Mutating an antibody Fv against the esterase YbdB

Target, bacterial esterase YbdB: MTETDKPALLRHLNDLSRQTMLEWMGIEFIDVGEDFLLAKMPVRPQVHQPYGLLHGGASVALGESVGSTLSNHVLTDSGLMAVGTDITAHHLRPVFTGTVYCRAVLRRKGTSVHYTEMEVTDEKGRLVCAMSMGNMVVARKQAT

Starting Fv: VH: EVQLLESGGGLVQPGGSLRLSCAASGFFFSLPALNWVRQAPGKGLEWVSSIHVYLRATYYADSVKGRFTISRDNSKNTLYLQMNSLRAEDTAVYYCAGPLEDSDDDVWGQGTTVTVSS VL: DIQMTQSPSSLSASVGDRVTITCRSSQRIGKQLNWYQQKPGKAPKLLIFVASNRLSGVPSRFRGSGSETDFTLTISGLQPEDSATYYCQQYSARSSTFGGGTKVEIK

Modelled complex:
Amino acid sequence: MTETDKPALLRHLNDLSRQTMLEWMGIEFIDVGEDFLLAKMPVRPQVHQPYGLLHGGASVALGESVGSTLSNHVLTDSGLMAVGTDITAHHLRPVFTGTVYCRAVLRRKGTSVHYTEMEVTDEKGRLVCAMSMGNMVVARKQAT
Amino acid sequence: EVQLLESGGGLVQPGGSLRLSCAASGFFFSLPALNWVRQAPGKGLEWVSSIHVYLRATYYADSVKGRFTISRDNSKNTLYLQMNSLRAEDTAVYYCAGPLEDSDDDVWGQGTTVTVSS
Amino acid sequence: DIQMTQSPSSLSASVGDRVTITCRSSQRIGKQLNWYQQKPGKAPKLLIFVASNRLSGVPSRFRGSGSETDFTLTISGLQPEDSATYYCQQYSARSSTFGGGTKVEIK
């Protein structure tokens, strides 16, 4: 992928998020490369837990969204798709306000399984949540 | 305990270049981001640049964008600031600083002085 | 982009006094604001993070408050060792801005 393709790709990924949980949570994809994807998400009431912290589940939803999007992106035009099978998360720091950032890196691109790592940081760059996930690579079904 | 030590300051002519270093002692991995902050004589603090480990991103103040480059050498536990096209207004004490990973505190070096004068 | 207007620029007060320093942001910043203390010839030291949380070891006479655009640092019962310049700082991943500073002197 070239730098001239990146703006169009990011617009496409963000357009796909319209009318979904990603849009409602405020997830925005902001950078992409051959093996990575970066997004940001505001820490606002939609993603708070009852005491006003960023909900741990919201961090996981962010991580899964970025990880699965990356896993599927690398299968573009292959007739294949990636379906999430598992995600593991370690919550390391509370966040009350501001913006969090999630970077996913594709660590293994197997023919049957993808393995992806995701890190969520606060605005000071400190690690908020560390995650890994698996995706099963399957044939994309055609509409009849 | 992480300690930061800046070096490389000095006297330089306008239009010249200078490279600052910030050596970290202790475990370098406890600094998820590093910053350069400067202070002109008798003036307040001004943020200059940041580098983030996990985001893999660098950021610059508008006043230095295009002239200064921040970088990090993990093998040497050292942060750098390459300053080009120096101007009189770049005269300041330059601090390196960063938030600690496992604390709410941050760490600051002692500063190194840059003087840009004819 | 974001400007931080800090006032007063200096003040003089007696030991035991209550002093108040204000900081106003040109934009809403939630609670993404620090307060620093700097003594002559020294690097700044963090006092307050996330607008109102005292760093461990900071005396309880220091109190931060506010959110969004208006922030206050209050020193209740000023001590001789509090003679310093104080700075507010807004921060984000992409940038940071300090206030102009407030020099606090003991009479």

The site was a patch of strands and loops centred on the target's stretch from Thr121 to Leu127, with Arg93, Thr97, Gly98, Tyr101 and Arg103 around it. The heavy chain (HC) covered Thr121 and Lys124 through Leu127, while the light chain (LC) met Thr97, Gly98, Glu123 and Lys124. Both reached Tyr101.

Binder residues below carry HC or LC and are numbered sequentially along each chain; unlabelled residues are the target's. The parent means the best design at that point. All structures and binding effects were computed, so however plausible, they remain unmeasured predictions.

Against the parent, the HC Y54R + LC Q32M variant lost heavily on predicted affinity. HC Tyr54, in CDR-H2, had rested on Thr121 and Leu127, and LC Gln32, in CDR-L1, on Thr97 and Gly98. The variant could not be placed reliably on the target, so there were no new contacts to read, and either mutation could have been responsible.

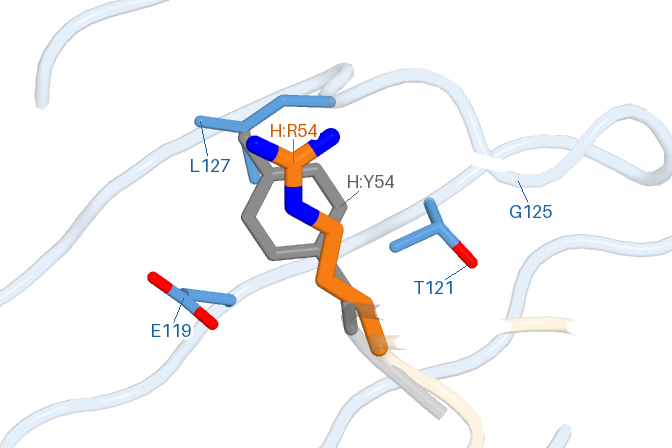
HC Y54R laid onto the parent's pose near Glu119, Thr121, Gly125 and Leu127, with the old side chain gray, the new one orange and target residues blue. Here and below, any dashes link polar atoms that lie close in one sampled model; a bond that most other predictions lack is treated as absent in the text.

Basically, HC L55R + HC D104S pushed predicted binding downward. HC Leu55 in CDR-H2 had leaned on Tyr101. The arginine kept that contact, reached Leu38 and hydrogen-bonded to Thr121 and the Asp122 backbone, while HC 104 only grazed Arg126 before and after. Elsewhere, the HC Leu100 backbone gained a hydrogen bond to Arg126, but LC Ala93 lost its backbone-to-backbone bond with Glu123. The new bonds did not bring a better result, perhaps because both mutations made the binder more positive against an arginine-rich surface.

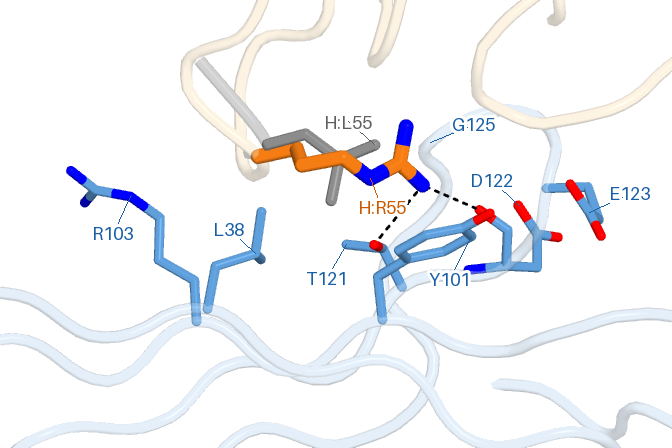
HC L55R among Leu38, Tyr101, Thr121 and Asp122.

The LC K31F + LC Y91D substitutions sharply reduced predicted affinity, leaving no dependable model of the complex. LC Lys31 had only brushed Thr97, but LC Tyr91 in CDR-L3 had lain against Lys124. An aromatic ring can shelter the long hydrocarbon stem of a lysine, which a short aspartate cannot do despite its complementary charge. That may have been the cost, though the phenylalanine was not tested alone.

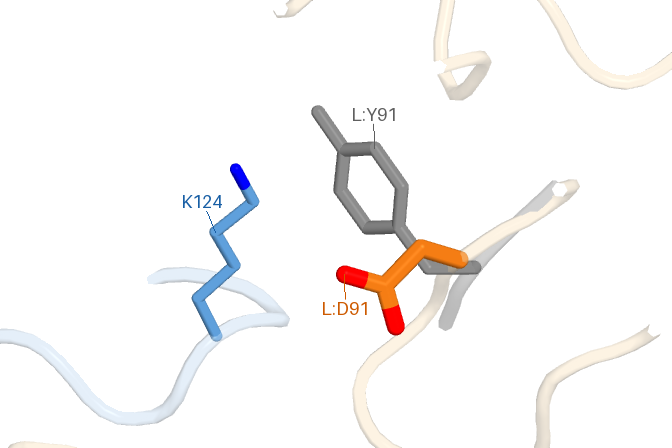
LC Y91D beside Lys124, laid onto the parent's pose.

The HC E101F + HC D102Y variant's predicted affinity sank far below the parent's, and its placement was uncertain. HC Glu101 in CDR-H3 had bonded to Arg93 through its backbone, packed against Arg126 and hydrogen-bonded to the Leu127 backbone. HC Asp102 had sat at the fringe of Arg93. A phenylalanine side chain cannot replace that bond to Leu127, and removing both acids beside these arginines probably hurt too.

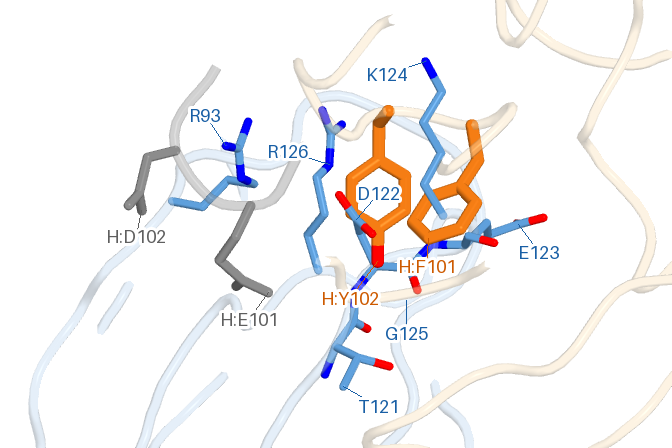
HC E101F + HC D102Y laid onto the parent's pose near Arg93 and Thr121 through Arg126.

With the parent as the baseline, LC Y91T + LC S92H lowered predicted affinity steeply. No trustworthy binding mode emerged. Threonine offered far less surface to Lys124 than the tyrosine ring had, and histidine added bulk where LC Ser92 had just skimmed Glu123. Suspicion again fell on the missing ring, without proof.

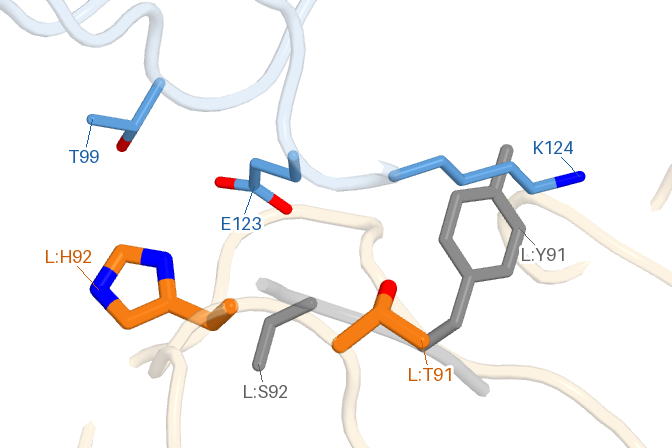
LC Y91T + LC S92H near Thr99, Glu123 and Lys124.

The HC E101G + LC S92M variant's predicted affinity decreased greatly, with no convincing fit to the target. Glycine removed the side chain that had engaged Arg126 and Leu127, and may also have loosened CDR-H3. Methionine replaced the small serine near Glu123, so the damage could have come from either chain.

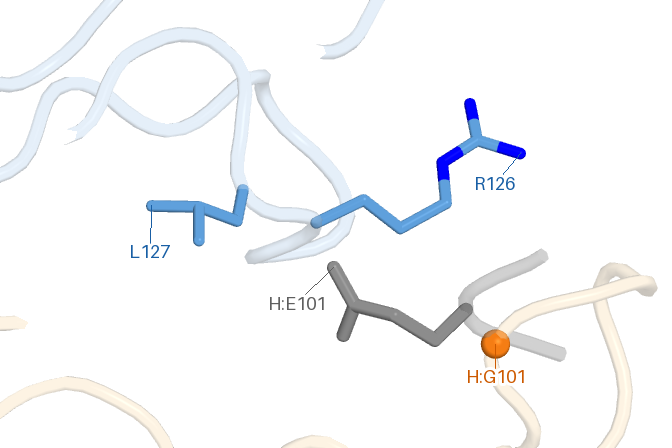
HC E101G next to Arg126 and Leu127.

Against the parent, the HC Y54R + HC L100N variant won by a wide margin on predicted affinity and became the new parent. HC Arg54 kept the tyrosine's packing on Thr121 and Leu127 and added a hydrogen bond to the Gly125 backbone. Arginine plausibly suited this spot because its long stem can lie on the surface while its tip donates to a carbonyl. HC 100 in CDR-H3 had only slight contact with Arg126 as either residue, although a contribution from the asparagine could not be excluded. Since Y54R had also been in the first variant, that loss now pointed toward LC Q32M or the particular pairing.

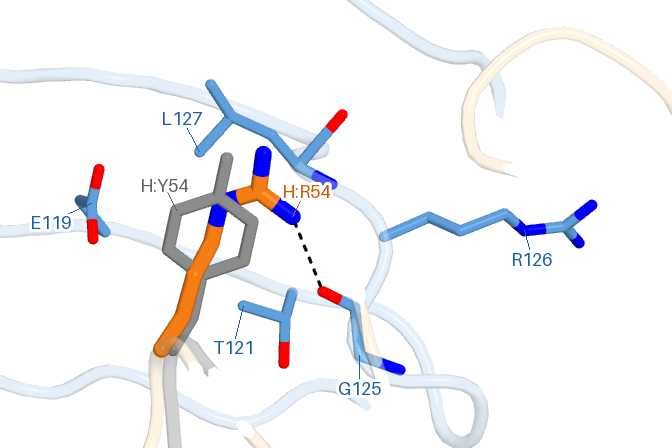
HC Y54R with Glu119, Thr121, Gly125, Arg126 and Leu127.

Basically, HC P32R + LC F49Y drove predicted binding far downward. HC Pro32 in CDR-H1 had nestled against Gly125 and Arg126, whereas the arginine found no stable partner, and the Fv bound in a different orientation. The framework residue LC 49 went from grazing Lys124 to packing on it, which did not compensate. A long, positive side chain was probably a poor substitute for compact proline next to Arg126.

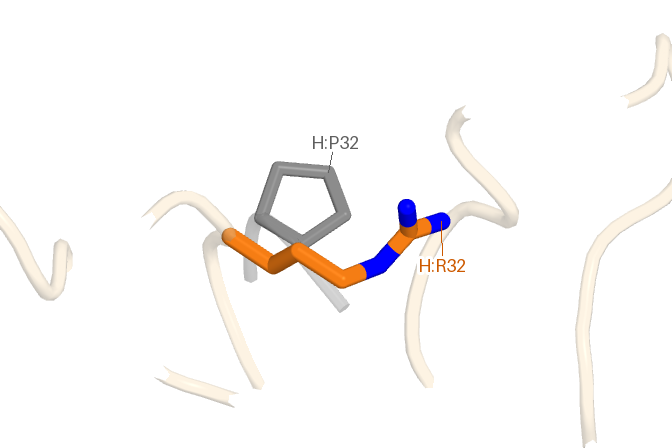
HC P32R, with the parent laid onto the variant's pose and no target residue near enough to draw.

The HC E101Y + LC Y91I substitutions strongly reduced predicted affinity and gave no reliable complex. They replaced both the glutamate that bonded to Leu127 and the tyrosine that, in this parent, packed on Glu123 as well as Lys124. Isoleucine is hydrophobic but lacks a flat face, and tyrosine has neither the shape nor the charge of glutamate. Their effects could not be separated.

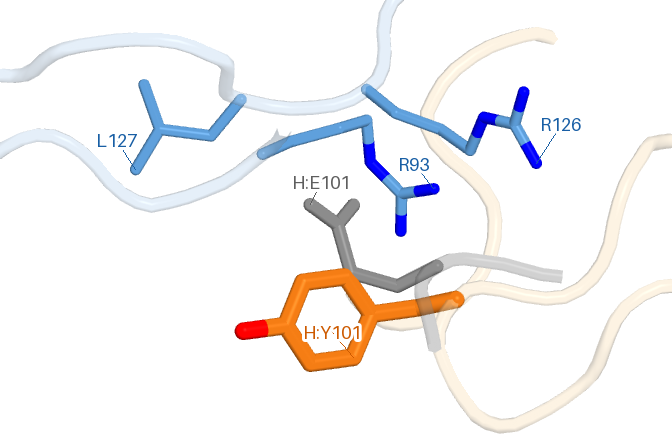
HC E101Y laid onto the parent's pose beside Arg93, Arg126 and Leu127.

The HC R54E + LC S92G variant's predicted affinity fell well below the parent's, with no credible docking. Glutamate could not donate the arginine's hydrogen bond to Gly125, and it would have put negative charge near Glu119. Glycine at LC 92 gave up little contact with Glu123 but may have made CDR-L3 floppier.

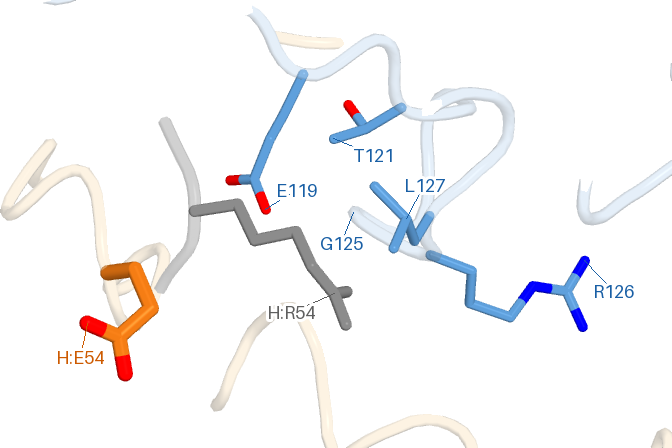
HC R54E laid onto the parent's pose near Glu119, Thr121, Gly125 and Leu127.

With the parent as the baseline, HC S103Y + LC R94E raised predicted affinity, and both mutations were carried forward. LC Arg94 in CDR-L3 had sat close to Lys40, positive against positive. The glutamate formed a salt bridge with Lys40 instead, and also packed on and hydrogen-bonded to Tyr101. HC 103 in CDR-H3 bonded to Arg126 through its backbone as either serine or tyrosine. Turning repulsion into attraction was the likelier source of the gain, though it was not isolated.

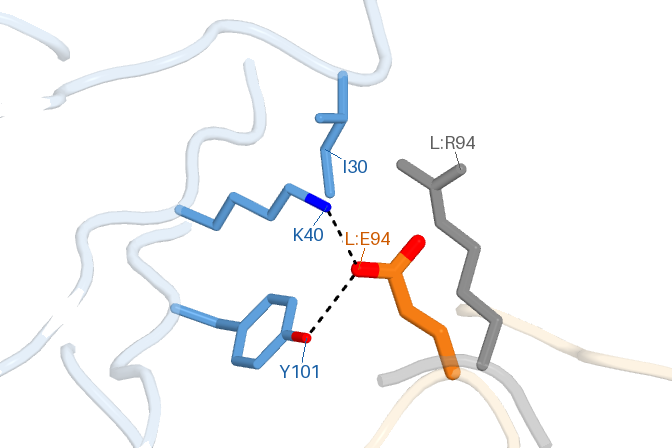
LC R94E with Ile30, Lys40 and Tyr101.

The HC E101Y + LC E94Y variant's predicted affinity dropped sharply, and its position on the target was unresolved. Neutral tyrosine could not keep LC Glu94's salt bridge to Lys40, and HC 101 again lost the carboxylate that had bonded to Leu127. Both sites faced basic residues, so bulky rings were probably poor stand-ins for acids.

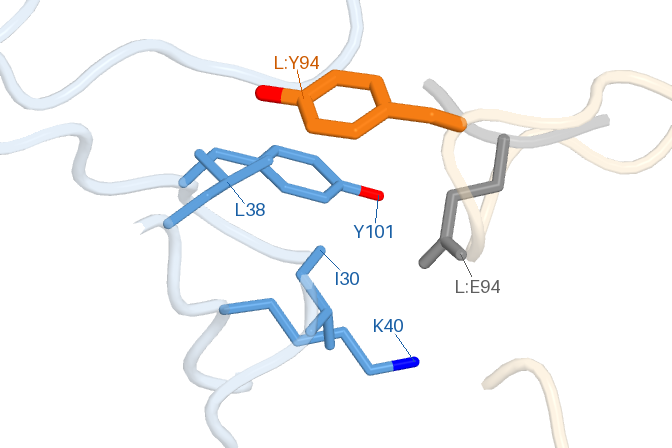
LC E94Y near Ile30, Leu38, Lys40 and Tyr101.

Against the parent, the HC R54T + HC E101D variant lost on predicted affinity. Threonine retained the packing that HC Arg54 by then made on Glu119 and Thr121, but gave up Leu127 and the bond to Gly125. Aspartate kept the backbone bond to Arg93 and added a salt bridge with it, yet no longer engaged Arg126 or Leu127. HC His52 also came off Lys124. Both new side chains seemed too short to reach Leu127, and keeping the charge at HC 101 did not preserve its contacts.

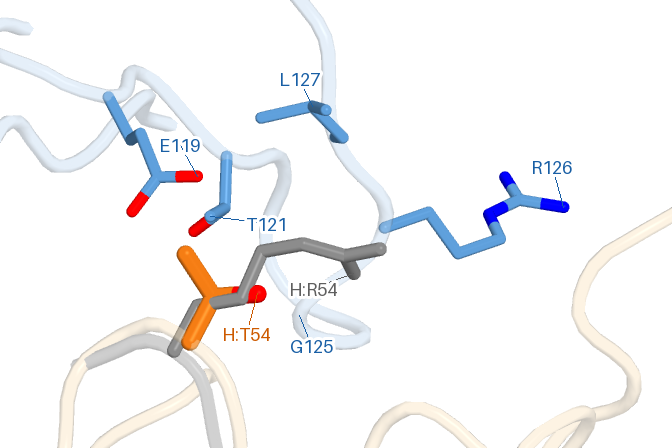
HC R54T beside Glu119, Thr121, Gly125 and Leu127.

Basically, HC P32D + LC A93L sent predicted binding far downward, with no well-defined complex. LC Ala93 in CDR-L3 had tucked against Tyr101 and Glu123, bonding to the latter through its backbone, and leucine may have been too large there. Aspartate at HC 32 offered a charge to match Arg126 but sacrificed the proline ring that had packed on it and on Gly125.

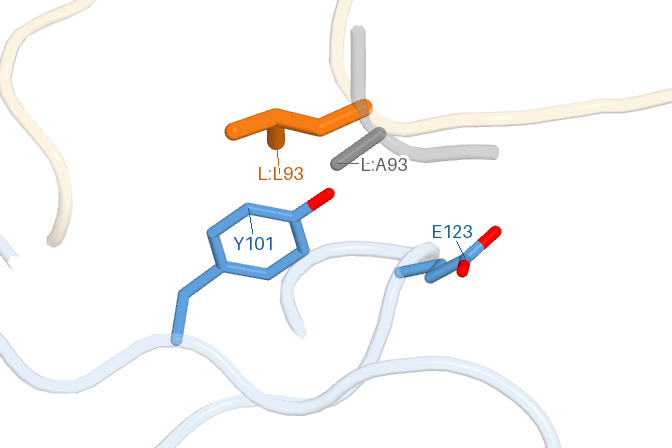
LC A93L next to Tyr101 and Glu123.

The HC R54L + LC Q32T substitutions were roughly neutral for predicted affinity, so the parent stayed. Leucine still covered Thr121 and Leu127, without the Glu119 contact or the Gly125 bond. Threonine held Thr97 but not Gly98, and LC Lys31 gained packing and a backbone hydrogen bond with Thr97. Meanwhile HC His52 left Lys124, HC Tyr103 lost its bond to Arg126, and HC Asp104 lost a salt bridge that the parent made with Arg126. The contacts did not fully explain the tie, but it suggested that arginine was not essential at HC 54 if the packing survived.

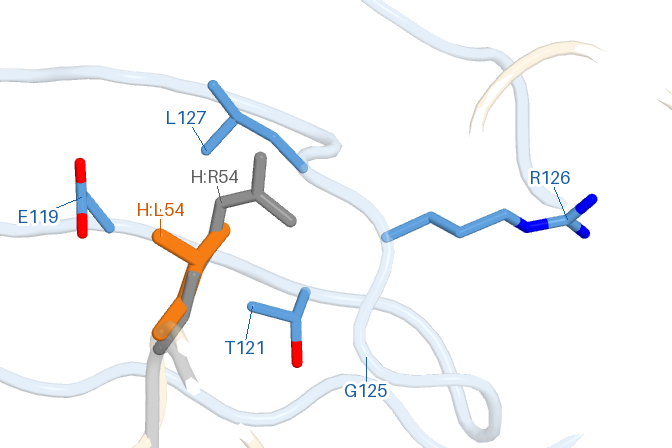
HC R54L with Glu119, Thr121, Gly125 and Leu127.

The HC P99E + HC Y103R variant's predicted affinity stayed about level with the parent's, and it was not adopted. Glutamate at HC 99 in CDR-H3 packed on Lys124 as proline had, without forming a salt bridge. HC Arg103 lost the backbone bond to Arg126 and only brushed it. Either both positions were fairly tolerant or the effects cancelled.

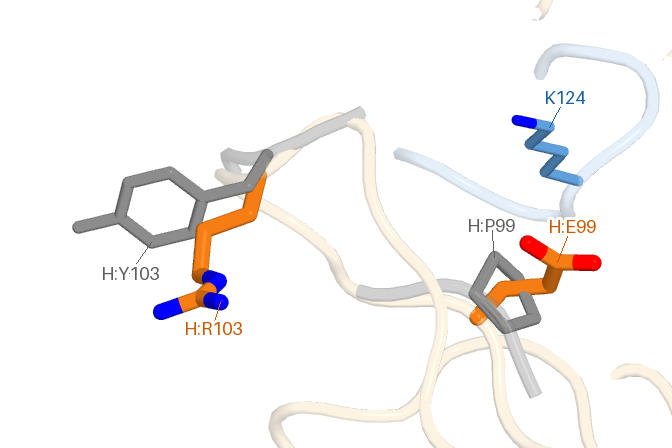
HC P99E + HC Y103R near Lys124.

The best design overall carried HC Y54R + HC L100N + HC S103Y + LC R94E. Its predicted binding was far better than the starting Fv's, and its interface was modelled with confidence.

Best design: VH: EVQLLESGGGLVQPGGSLRLSCAASGFFFSLPALNWVRQAPGKGLEWVSSIHVRLRATYYADSVKGRFTISRDNSKNTLYLQMNSLRAEDTAVYYCAGPNEDYDDDVWGQGTTVTVSS VL: DIQMTQSPSSLSASVGDRVTITCRSSQRIGKQLNWYQQKPGKAPKLLIFVASNRLSGVPSRFRGSGSETDFTLTISGLQPEDSATYYCQQYSAESSTFGGGTKVEIK

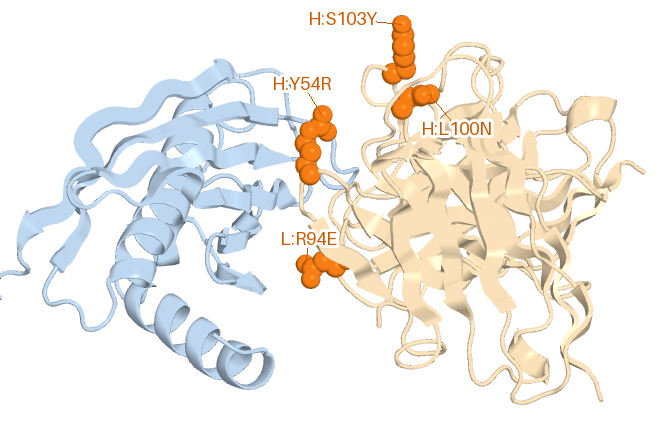
The whole final complex, with the target pale blue, the binder pale orange and side chains that differ from the start as orange spheres.

Taken together, the predictions favored a binder that gripped the Glu123 to Leu127 loop from both chains, though every variant was a double mutant and single-position preferences remain inferences. HC 54 wanted a side chain large enough to cover Thr121 and Leu127, with arginine also bonding to Gly125 and leucine a possible alternative. HC 101 wanted glutamate, long enough to pack on Arg126 and reach the Leu127 backbone. LC 94 wanted an acid facing Lys40 and Tyr101. Around these, the models favored tyrosine at LC 91 against Lys124, compact proline at HC 32 and small alanine at LC 93, with more latitude at HC 99 and HC 103.

The predictions argued against trading the interface acids for aromatic rings, putting an acid at HC 54 near Glu119, or adding bulk at LC 92 and LC 93. They also discouraged judging a mutation by a new hydrogen bond or salt bridge alone, since variants that gained one could still lose predicted affinity.